Target, arginyl-tRNA synthetase from Mesonia (possibly a single domain): MLFNVSYRNPKITNTINQTVGLPFTLKERFALKGIGSGKLYINSSSIEIHNLLVLDSYLNVCNIEIRPDGIILGFRSLLESYALIIPYYQLKIYKGKAEEYSIYGNKHFVKIKADSPKIHRFMKKTLALKADHSSSSNQGYY

Starting design, an 81-residue minibinder: NEEKLRFIIKDFIEDLKQFIQQAEDDLKEIKEFAEEIEDDDDDEESEEKIIELIRFFVILNHKRLVEIIIDFIKDIKKANQ

Structure prediction before any mutation:
């Protein structure tokens, strides 16, 4: 799901929280050693995201925030903020060739430059949380 | 080049705005916890929890702010190449 999140909208906020869970508390974020990727540079993306990024012709950047039940991939275009909301069951992360990660959520994808150990550590943390979530969901699934 | 610098500065300002919003949300979380405790008499364990939350706040927000500044410097250097 791709939302414009430039202005606080309770309906959009509730949909995000229902899809990927509530924000981690301060204590939880400290235990996780942070929940954000920092700035990621986009090599390529799916068409809807690409069309927004080309409107802002200079910086093709995003960030990822971890939630209990998924991730939020944020980017900006023309001073507006956009969020791609990906629950863990839709999330696929692949390490590609040439120091690149591909991040898929349903029909949307973003490929980011992965040229630092910090990015690799963040991706490992995300995949670990996805794996833990799948184990818990399978216990509750019937 | 001047257009590139304008975008980099705008991006930095937006990162700072988001940082400030997160810091305000964290402070609200601490304040709400402190208000709940003040309804009880002196609770040394509760005071230790508040201090711990403040410590987490300082460490995490300091780290995030440093990251924003480093990323801004990297963007400036790239634009000058």
């Amino acid at each position: 799901m791709l939302f414009n999140v430039s202005y606080r909208n309770p309906k959009i906020t509730n949909t995000i929280n229902q899809t990927v869970g509530l924000p981690f508390t301060l204590k939880e974020r400290f235990a996780l050693k942070g929940i954000g990727s920092g700035k990621l540079y986009i090599n390529s993306s799916s068409i809807e995201i690409h069309n927004l990024l080309v409107l802002d012709s200079y910086l093709n950047v995003c960030n990822i925030e971890i939630r209990p039940d998924g991730i939020i991939l944020g980017f900006r275009s023309l001073l507006e903020s956009y969020a791609l909301i990906i629950p863990y069951y839709q999330l696929k992360i692949y390490k590609g060739k040439a120091e690149e990660y591909s991040i898929y959520g349903n029909k949307h994808f973003v490929k980011i430059k992965a040229d630092s150990p910090k990015i690799h550590r963040f991706m490992k943390k995300t995949l670990a949380l996805k794996a833990d979530h799948s184990s818990s969901s399978n216990q509750g699934y019937y | 080049n001047e257009e590139k610098l304008r975008f980099i500065i705008k991006d930095f300002i937006e990162d700072l705005k988001q940082f400030i919003q997160q810091a305000e949300d964290d402070l609200k979380e601490i304040k709400e916890f402190a208000e709940e405790i003040e309804d009880d008499d002196d609770d040394e364990e509760s005071e230790e929890k508040i201090i711990e939350l403040i410590r987490f706040f300082v460490i995490l927000n300091h780290k995030r702010l440093v990251e924003i500044i480093i990323d801004f410097i990297k963007d400036i250097k790239k634009a000058n190449q």

The site combines a hydrophobic patch, formed by the target's helical residues Leu26 and Phe30, with a basic region around Lys39 and Arg76 and a loop carrying Tyr58. Binder helix 1 runs from that loop past Arg76 to Leu26, while helix 2 covers the hydrophobic patch and forms salt bridges with target Lys118 and Lys39. All structures and binding effects here are computed, not measured. Each variant is compared with the incumbent, the best design so far, and every swap is in the binder.

## Variant 1: positions 25 and 71

The variant with glutamate in place of Asp25 and serine in place of Asp71 is predicted to bind about as well as the incumbent. Position 25 has no steady target contact either way. On helix 2, Asp71 rests against target Lys39, and serine hydrogen-bonds to it instead, apparently an even trade. Neither swap is kept.

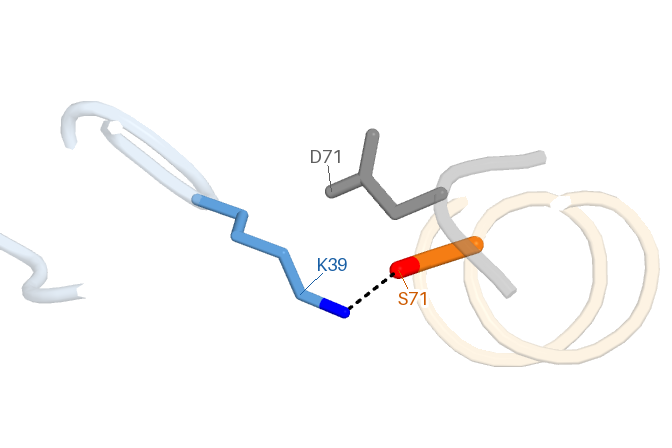
Serine in place of Asp71 beside target Lys39, with the old side chain gray, the new one orange and the target blue. In every panel, a dashed line is a polar contact in that particular model; the description keeps to bonds found in a majority of the models.

## Variant 2: positions 25, 30 and 60

Tyrosine in place of Asp25, leucine in place of Ile30 and tyrosine in place of Leu60 are flagged for a predicted affinity loss. Position 25 still makes no steady contact, and Leu30 only grazes target Leu26, where isoleucine packs. Tyr60 leaves target Arg29 and Phe30 for Gly34. A looser fit over the hydrophobic patch is a plausible cause, and the incumbent stays.

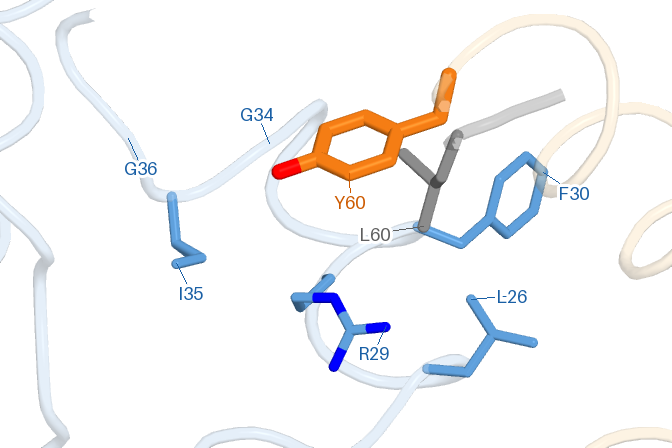
Tyrosine in place of Leu60, with target Leu26, Arg29, Phe30 and Gly34.

## Variant 3: positions 7, 11 and 78

If the binder takes on leucine in place of Phe7, glutamine in place of Asp11 and valine in place of Lys78, its engagement is expected to be preserved. Position 7 leaves target Asp56, and position 11 loses its salt bridges to target Lys39 and Arg76. However, the pose shifts, Val78 meets target Tyr58 and binder Ile8 reaches target Leu79, which may compensate. The swaps are not carried forward.

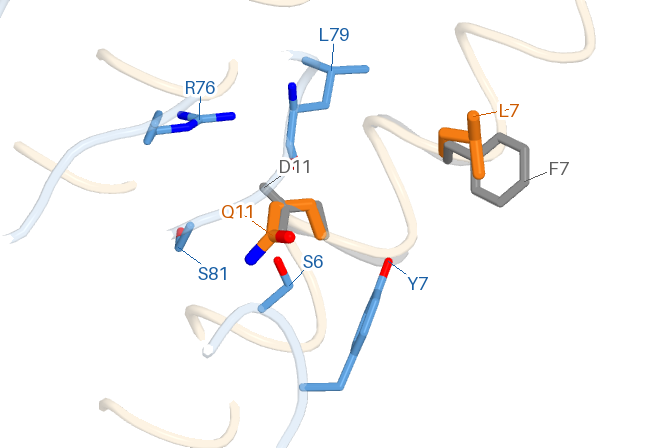
Glutamine in place of Asp11 and leucine in place of Phe7 near target Arg76, Leu79 and Ser81, with the old binder laid onto the new pose.

## Variant 4: positions 21 and 67

The variant with histidine in place of Gln21 and lysine in place of Glu67 is predicted to bind worse. Either residue at 21 only brushes target Arg8. The likelier cause is the charge reversal on helix 2, which removes the salt bridge to target Lys118. Both swaps are dropped.

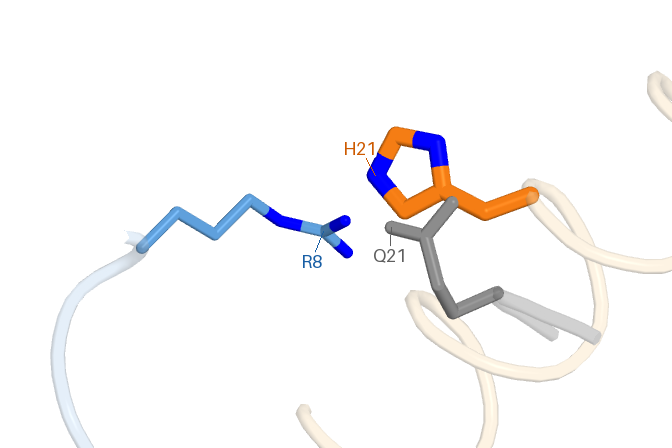
Histidine in place of Gln21, with target Arg8.

## Variant 5: positions 15, 25 and 59

Phenylalanine in place of Asp15, proline in place of Asp25 and alanine in place of Ile59 are flagged for a large predicted affinity loss. No reliable pose emerges, so the new contacts are unknown. The swaps remove an acid paired with target Arg76, shorten a side chain lying on target Phe30 and put a helix breaker inside helix 1. Any of these could contribute, and the incumbent stands.

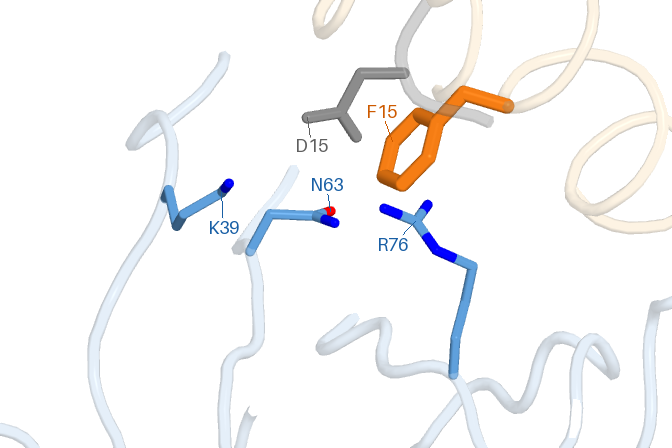
Phenylalanine in place of Asp15, laid onto the earlier pose, with target Lys39, Asn63 and Arg76.

## Variant 6: positions 14, 55 and 61

If the binder takes on phenylalanine in place of both Glu14 and Arg55, plus serine in place of Asn61, its engagement is expected to be enhanced. Phe14 lies against target Arg76 as glutamate does, and aromatic rings suit arginine's flat, charged end. Phe55 reaches target Phe30, whereas Arg55 has no steady partner. Position 61 stays off the interface.

Elsewhere, binder Phe57 meets target Leu26 and binder Lys63 hydrogen-bonds to the backbone of target Lys33, although binder Asp15 loses its salt bridge. Fuller coverage of the hydrophobic patch may explain the gain, but no swap is isolated. This variant becomes the incumbent.

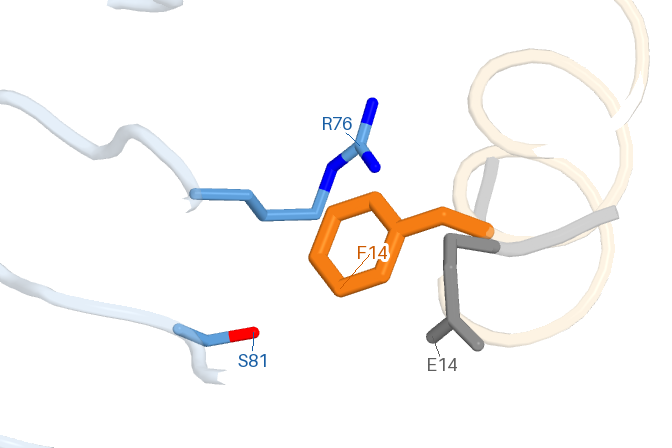
Phenylalanine in place of Glu14, with target Arg76 and Ser81.

## Variant 7: positions 3, 11 and 67

The variant with proline in place of Glu3, asparagine in place of Asp11 and leucine in place of Glu67 is predicted to bind worse. Asn11 still touches target Arg76, but salt bridges to target Lys39, Arg76 and Lys118 disappear. The pose shifts, Pro3 has no steady contact, and the start of helix 1 releases target Tyr58. These losses probably add up, and nothing is kept.

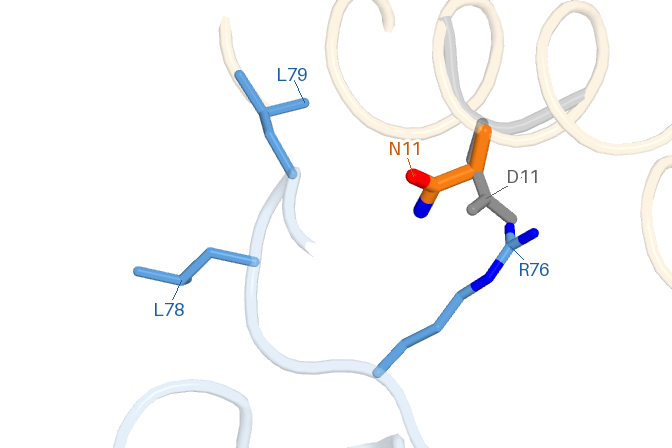
Asparagine in place of Asp11 near target Arg76, Leu78 and Leu79, with the old binder laid onto the new pose.

## Variant 8: positions 14 and 75

Tyrosine in place of Phe14 and glutamine in place of Asp75 are flagged for a predicted drop in affinity. Tyr14 stays on target Arg76 and adds a hydrogen bond to target Ser81. Gln75 keeps the hydrogen bond to target Tyr41 but cannot form the salt bridge to target Lys39, and binder Lys63 loses its bond to the target backbone. The losses seem to outweigh the new bond, so the incumbent stays.

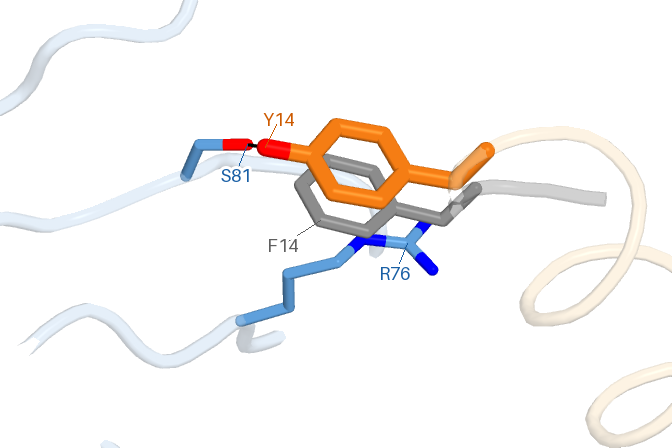
Tyrosine in place of Phe14, with target Arg76 and Ser81.

## Variant 9: positions 18 and 56

With aspartate in place of Gln18 and tyrosine in place of Phe56, the binder is expected to engage the target more strongly. Gln18 has no steady partner, whereas Asp18 forms a salt bridge with target Arg76, and binder Asp15 regains its own. Tyr56 covers target Leu26, Lys27 and Phe30 just as phenylalanine does. Added charge pairing is the most visible explanation, though the swaps are not tested separately. Both join the incumbent.

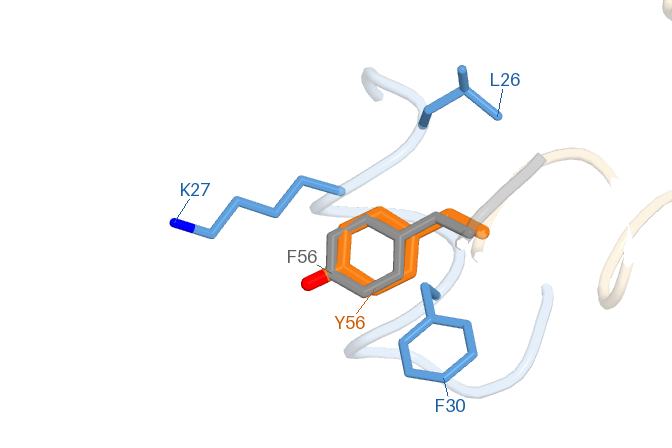
Tyrosine in place of Phe56, with target Leu26, Lys27 and Phe30.

## Variant 10: positions 29 and 60

The variant with lysine in place of Glu29 and alanine in place of Leu60 is predicted to bind far worse. Binder Glu29 lies against target Thr25 and Leu26 and hydrogen-bonds to the latter's backbone, while Leu60 covers target Arg29 and Phe30. Neither replacement holds a contact, presumably because lysine cannot accept that hydrogen bond and alanine is too short. Both are discarded.

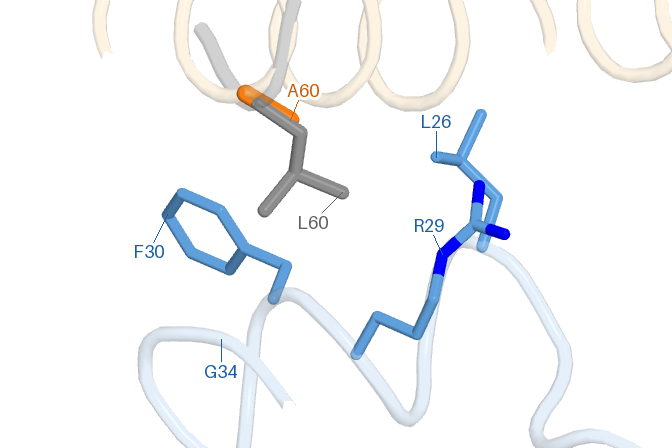
Alanine in place of Leu60, with target Leu26, Arg29, Phe30 and Gly34.

## Variant 11: positions 7 and 37

Serine in place of Phe7 and tyrosine in place of Ile37 are flagged for a predicted affinity gain. Phe7 rests on target Asp56 and Tyr58; serine keeps the Tyr58 contact and hydrogen-bonds to the backbone of target Leu59. Binder Lys10 also settles against target Leu78. Position 37 has no steady contact before or after, so a small polar residue suiting the loop is the likelier explanation, though unproven. Both swaps are carried forward.

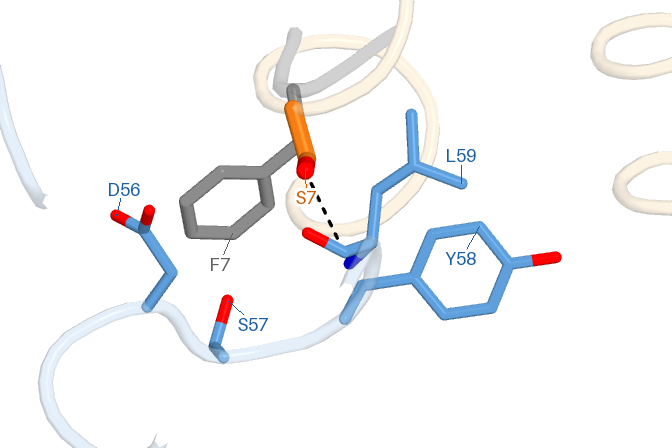
Serine in place of Phe7, with target Asp56, Ser57, Tyr58 and Leu59.

## Variant 12: positions 3 and 14

If the binder takes on tyrosine in place of Glu3 and glutamine in place of Phe14, its modelled engagement is about unchanged. Position 3 trades a hydrogen bond to target Ser57 for packing against target Tyr58. Gln14 keeps target Arg76 but leaves Leu79, and binder Lys10 releases target Asp56 and Leu78. The new packing may offset these losses, or they may matter little. The incumbent remains.

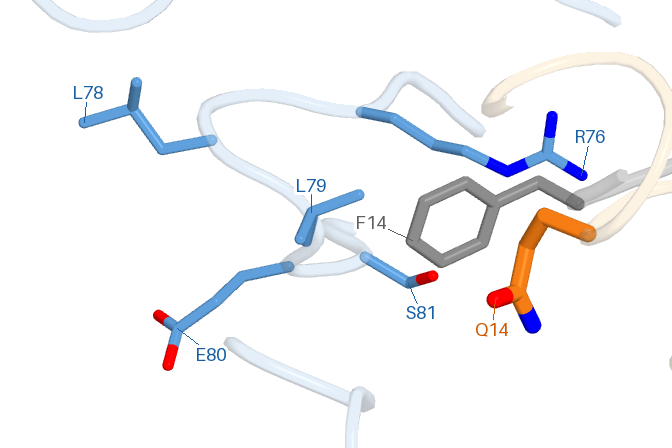
Glutamine in place of Phe14, with target Arg76, Leu78, Leu79 and Ser81.

## Variant 13: positions 8 and 80

The variant with valine in place of Ile8 and leucine in place of Asn80 is predicted to bind about equally well. Although one carbon smaller, valine still reaches target Tyr58 and Leu59, and position 80 stays off the interface. The conserved contacts fit the neutral result, and neither swap is kept.

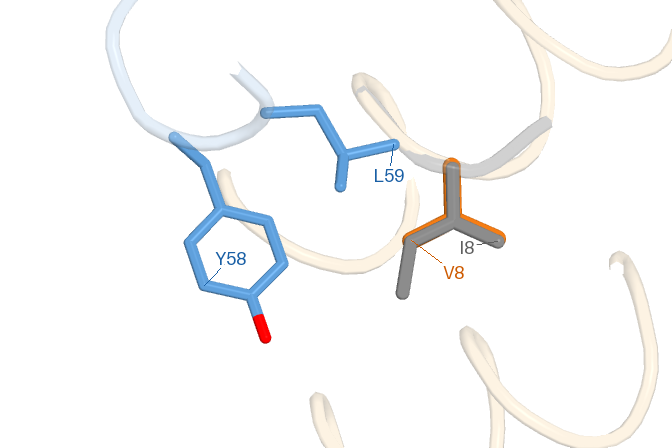
Valine in place of Ile8, with target Tyr58 and Leu59.

## Variant 14: positions 11 and 67

Threonine in place of Asp11 and glycine in place of Glu67 are flagged for a large loss of computed affinity. Thr11 only skims target Lys39, Leu59 and Arg76, forfeiting two salt bridges, and Gly67 gives up the one to target Lys118. Binder Lys10 also loses its loop contacts. Lost charge pairing is a likely cause, and glycine may additionally weaken helix 2. The incumbent stands.

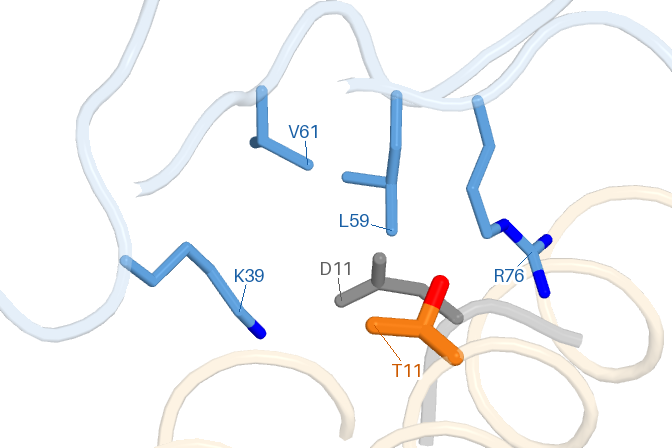
Threonine in place of Asp11, with target Lys39, Leu59, Val61 and Arg76.

## Variant 15: positions 60 and 67

If the binder takes on alanine in place of Leu60 and histidine in place of Glu67, its engagement is expected to be severely impaired. Position 60 no longer reaches target Arg29 and Phe30, and position 67 loses target Lys118. The pose shifts, taking binder Ser7 and Ile8 off target Tyr58. New contacts around the hydrophobic patch apparently cannot compensate, and both swaps are dropped.

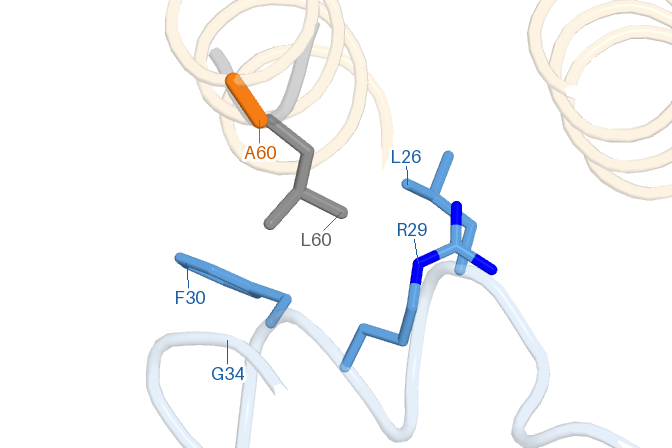
Alanine in place of Leu60, beside target Leu26, Arg29, Phe30 and Gly34.

## Variant 16: positions 29 and 57

The variant with methionine in place of Glu29 and valine in place of Phe57 is predicted to bind worse. Val57 still touches target Leu26, but Met29 loses both the packing on target Thr25 and Leu26 and the backbone hydrogen bond. As with lysine at this position, the missing carboxylate is a plausible cause. Neither swap is kept.

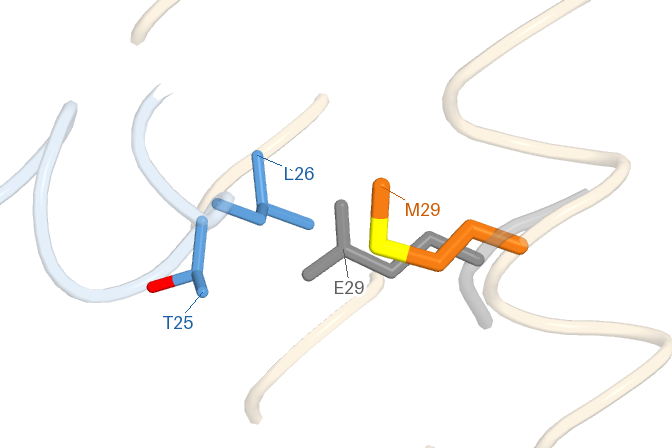
Methionine in place of Glu29, with target Thr25 and Leu26.

## The resulting design

The best design overall is variant 11: NEEKLRSIIKDFIFDLKDFIQQAEDDLKEIKEFAEEYEDDDDDEESEEKIIELIFYFVILSHKRLVEIIIDFIKDIKKANQ

It carries Ser7, Phe14, Asp18, Tyr37, Phe55, Tyr56 and Ser61. It is predicted to bind far better than the starting design, with a confidently modelled interface.

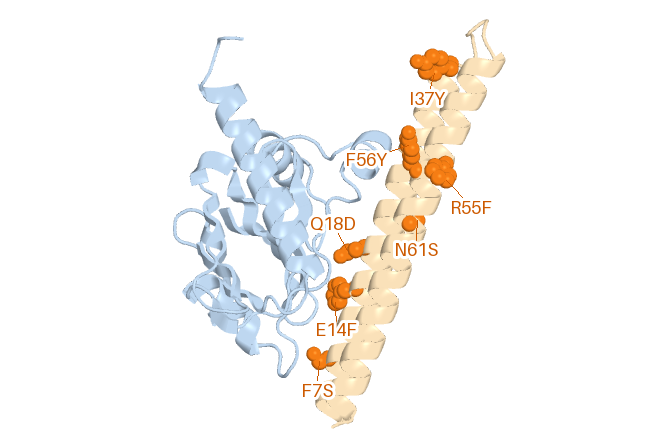
The whole final complex, with the target pale blue, the binder pale orange and side chains that differ from the start as orange spheres.

## What the target wants

Because the swaps come in groups, preferences at single positions are inferences. Around target Leu26 and Phe30, the predictions favor broad hydrophobic coverage from binder Ile30, Ile59, Leu60 and aromatics at 55 to 57, with Glu29 accepting a backbone hydrogen bond. At the target's Tyr58 loop, they favor a small hydrogen-bonding residue at binder position 7 and accept isoleucine or valine at 8.

Opposite the target's basic residues, they favor binder acids: positions 11, 15 and 18 for Arg76, 11 and 75 for Lys39, and 67 for Lys118. Binder Phe14 also suits Arg76, although glutamine at 14, or at 11 with a shifted pose, appears in variants with little predicted change.

The predictions argue against replacing binder Glu29, Leu60 or Glu67, since every variant that does so fares worse. Neutralizing Asp75 and placing proline or glycine in the helices also accompany predicted losses and are best avoided.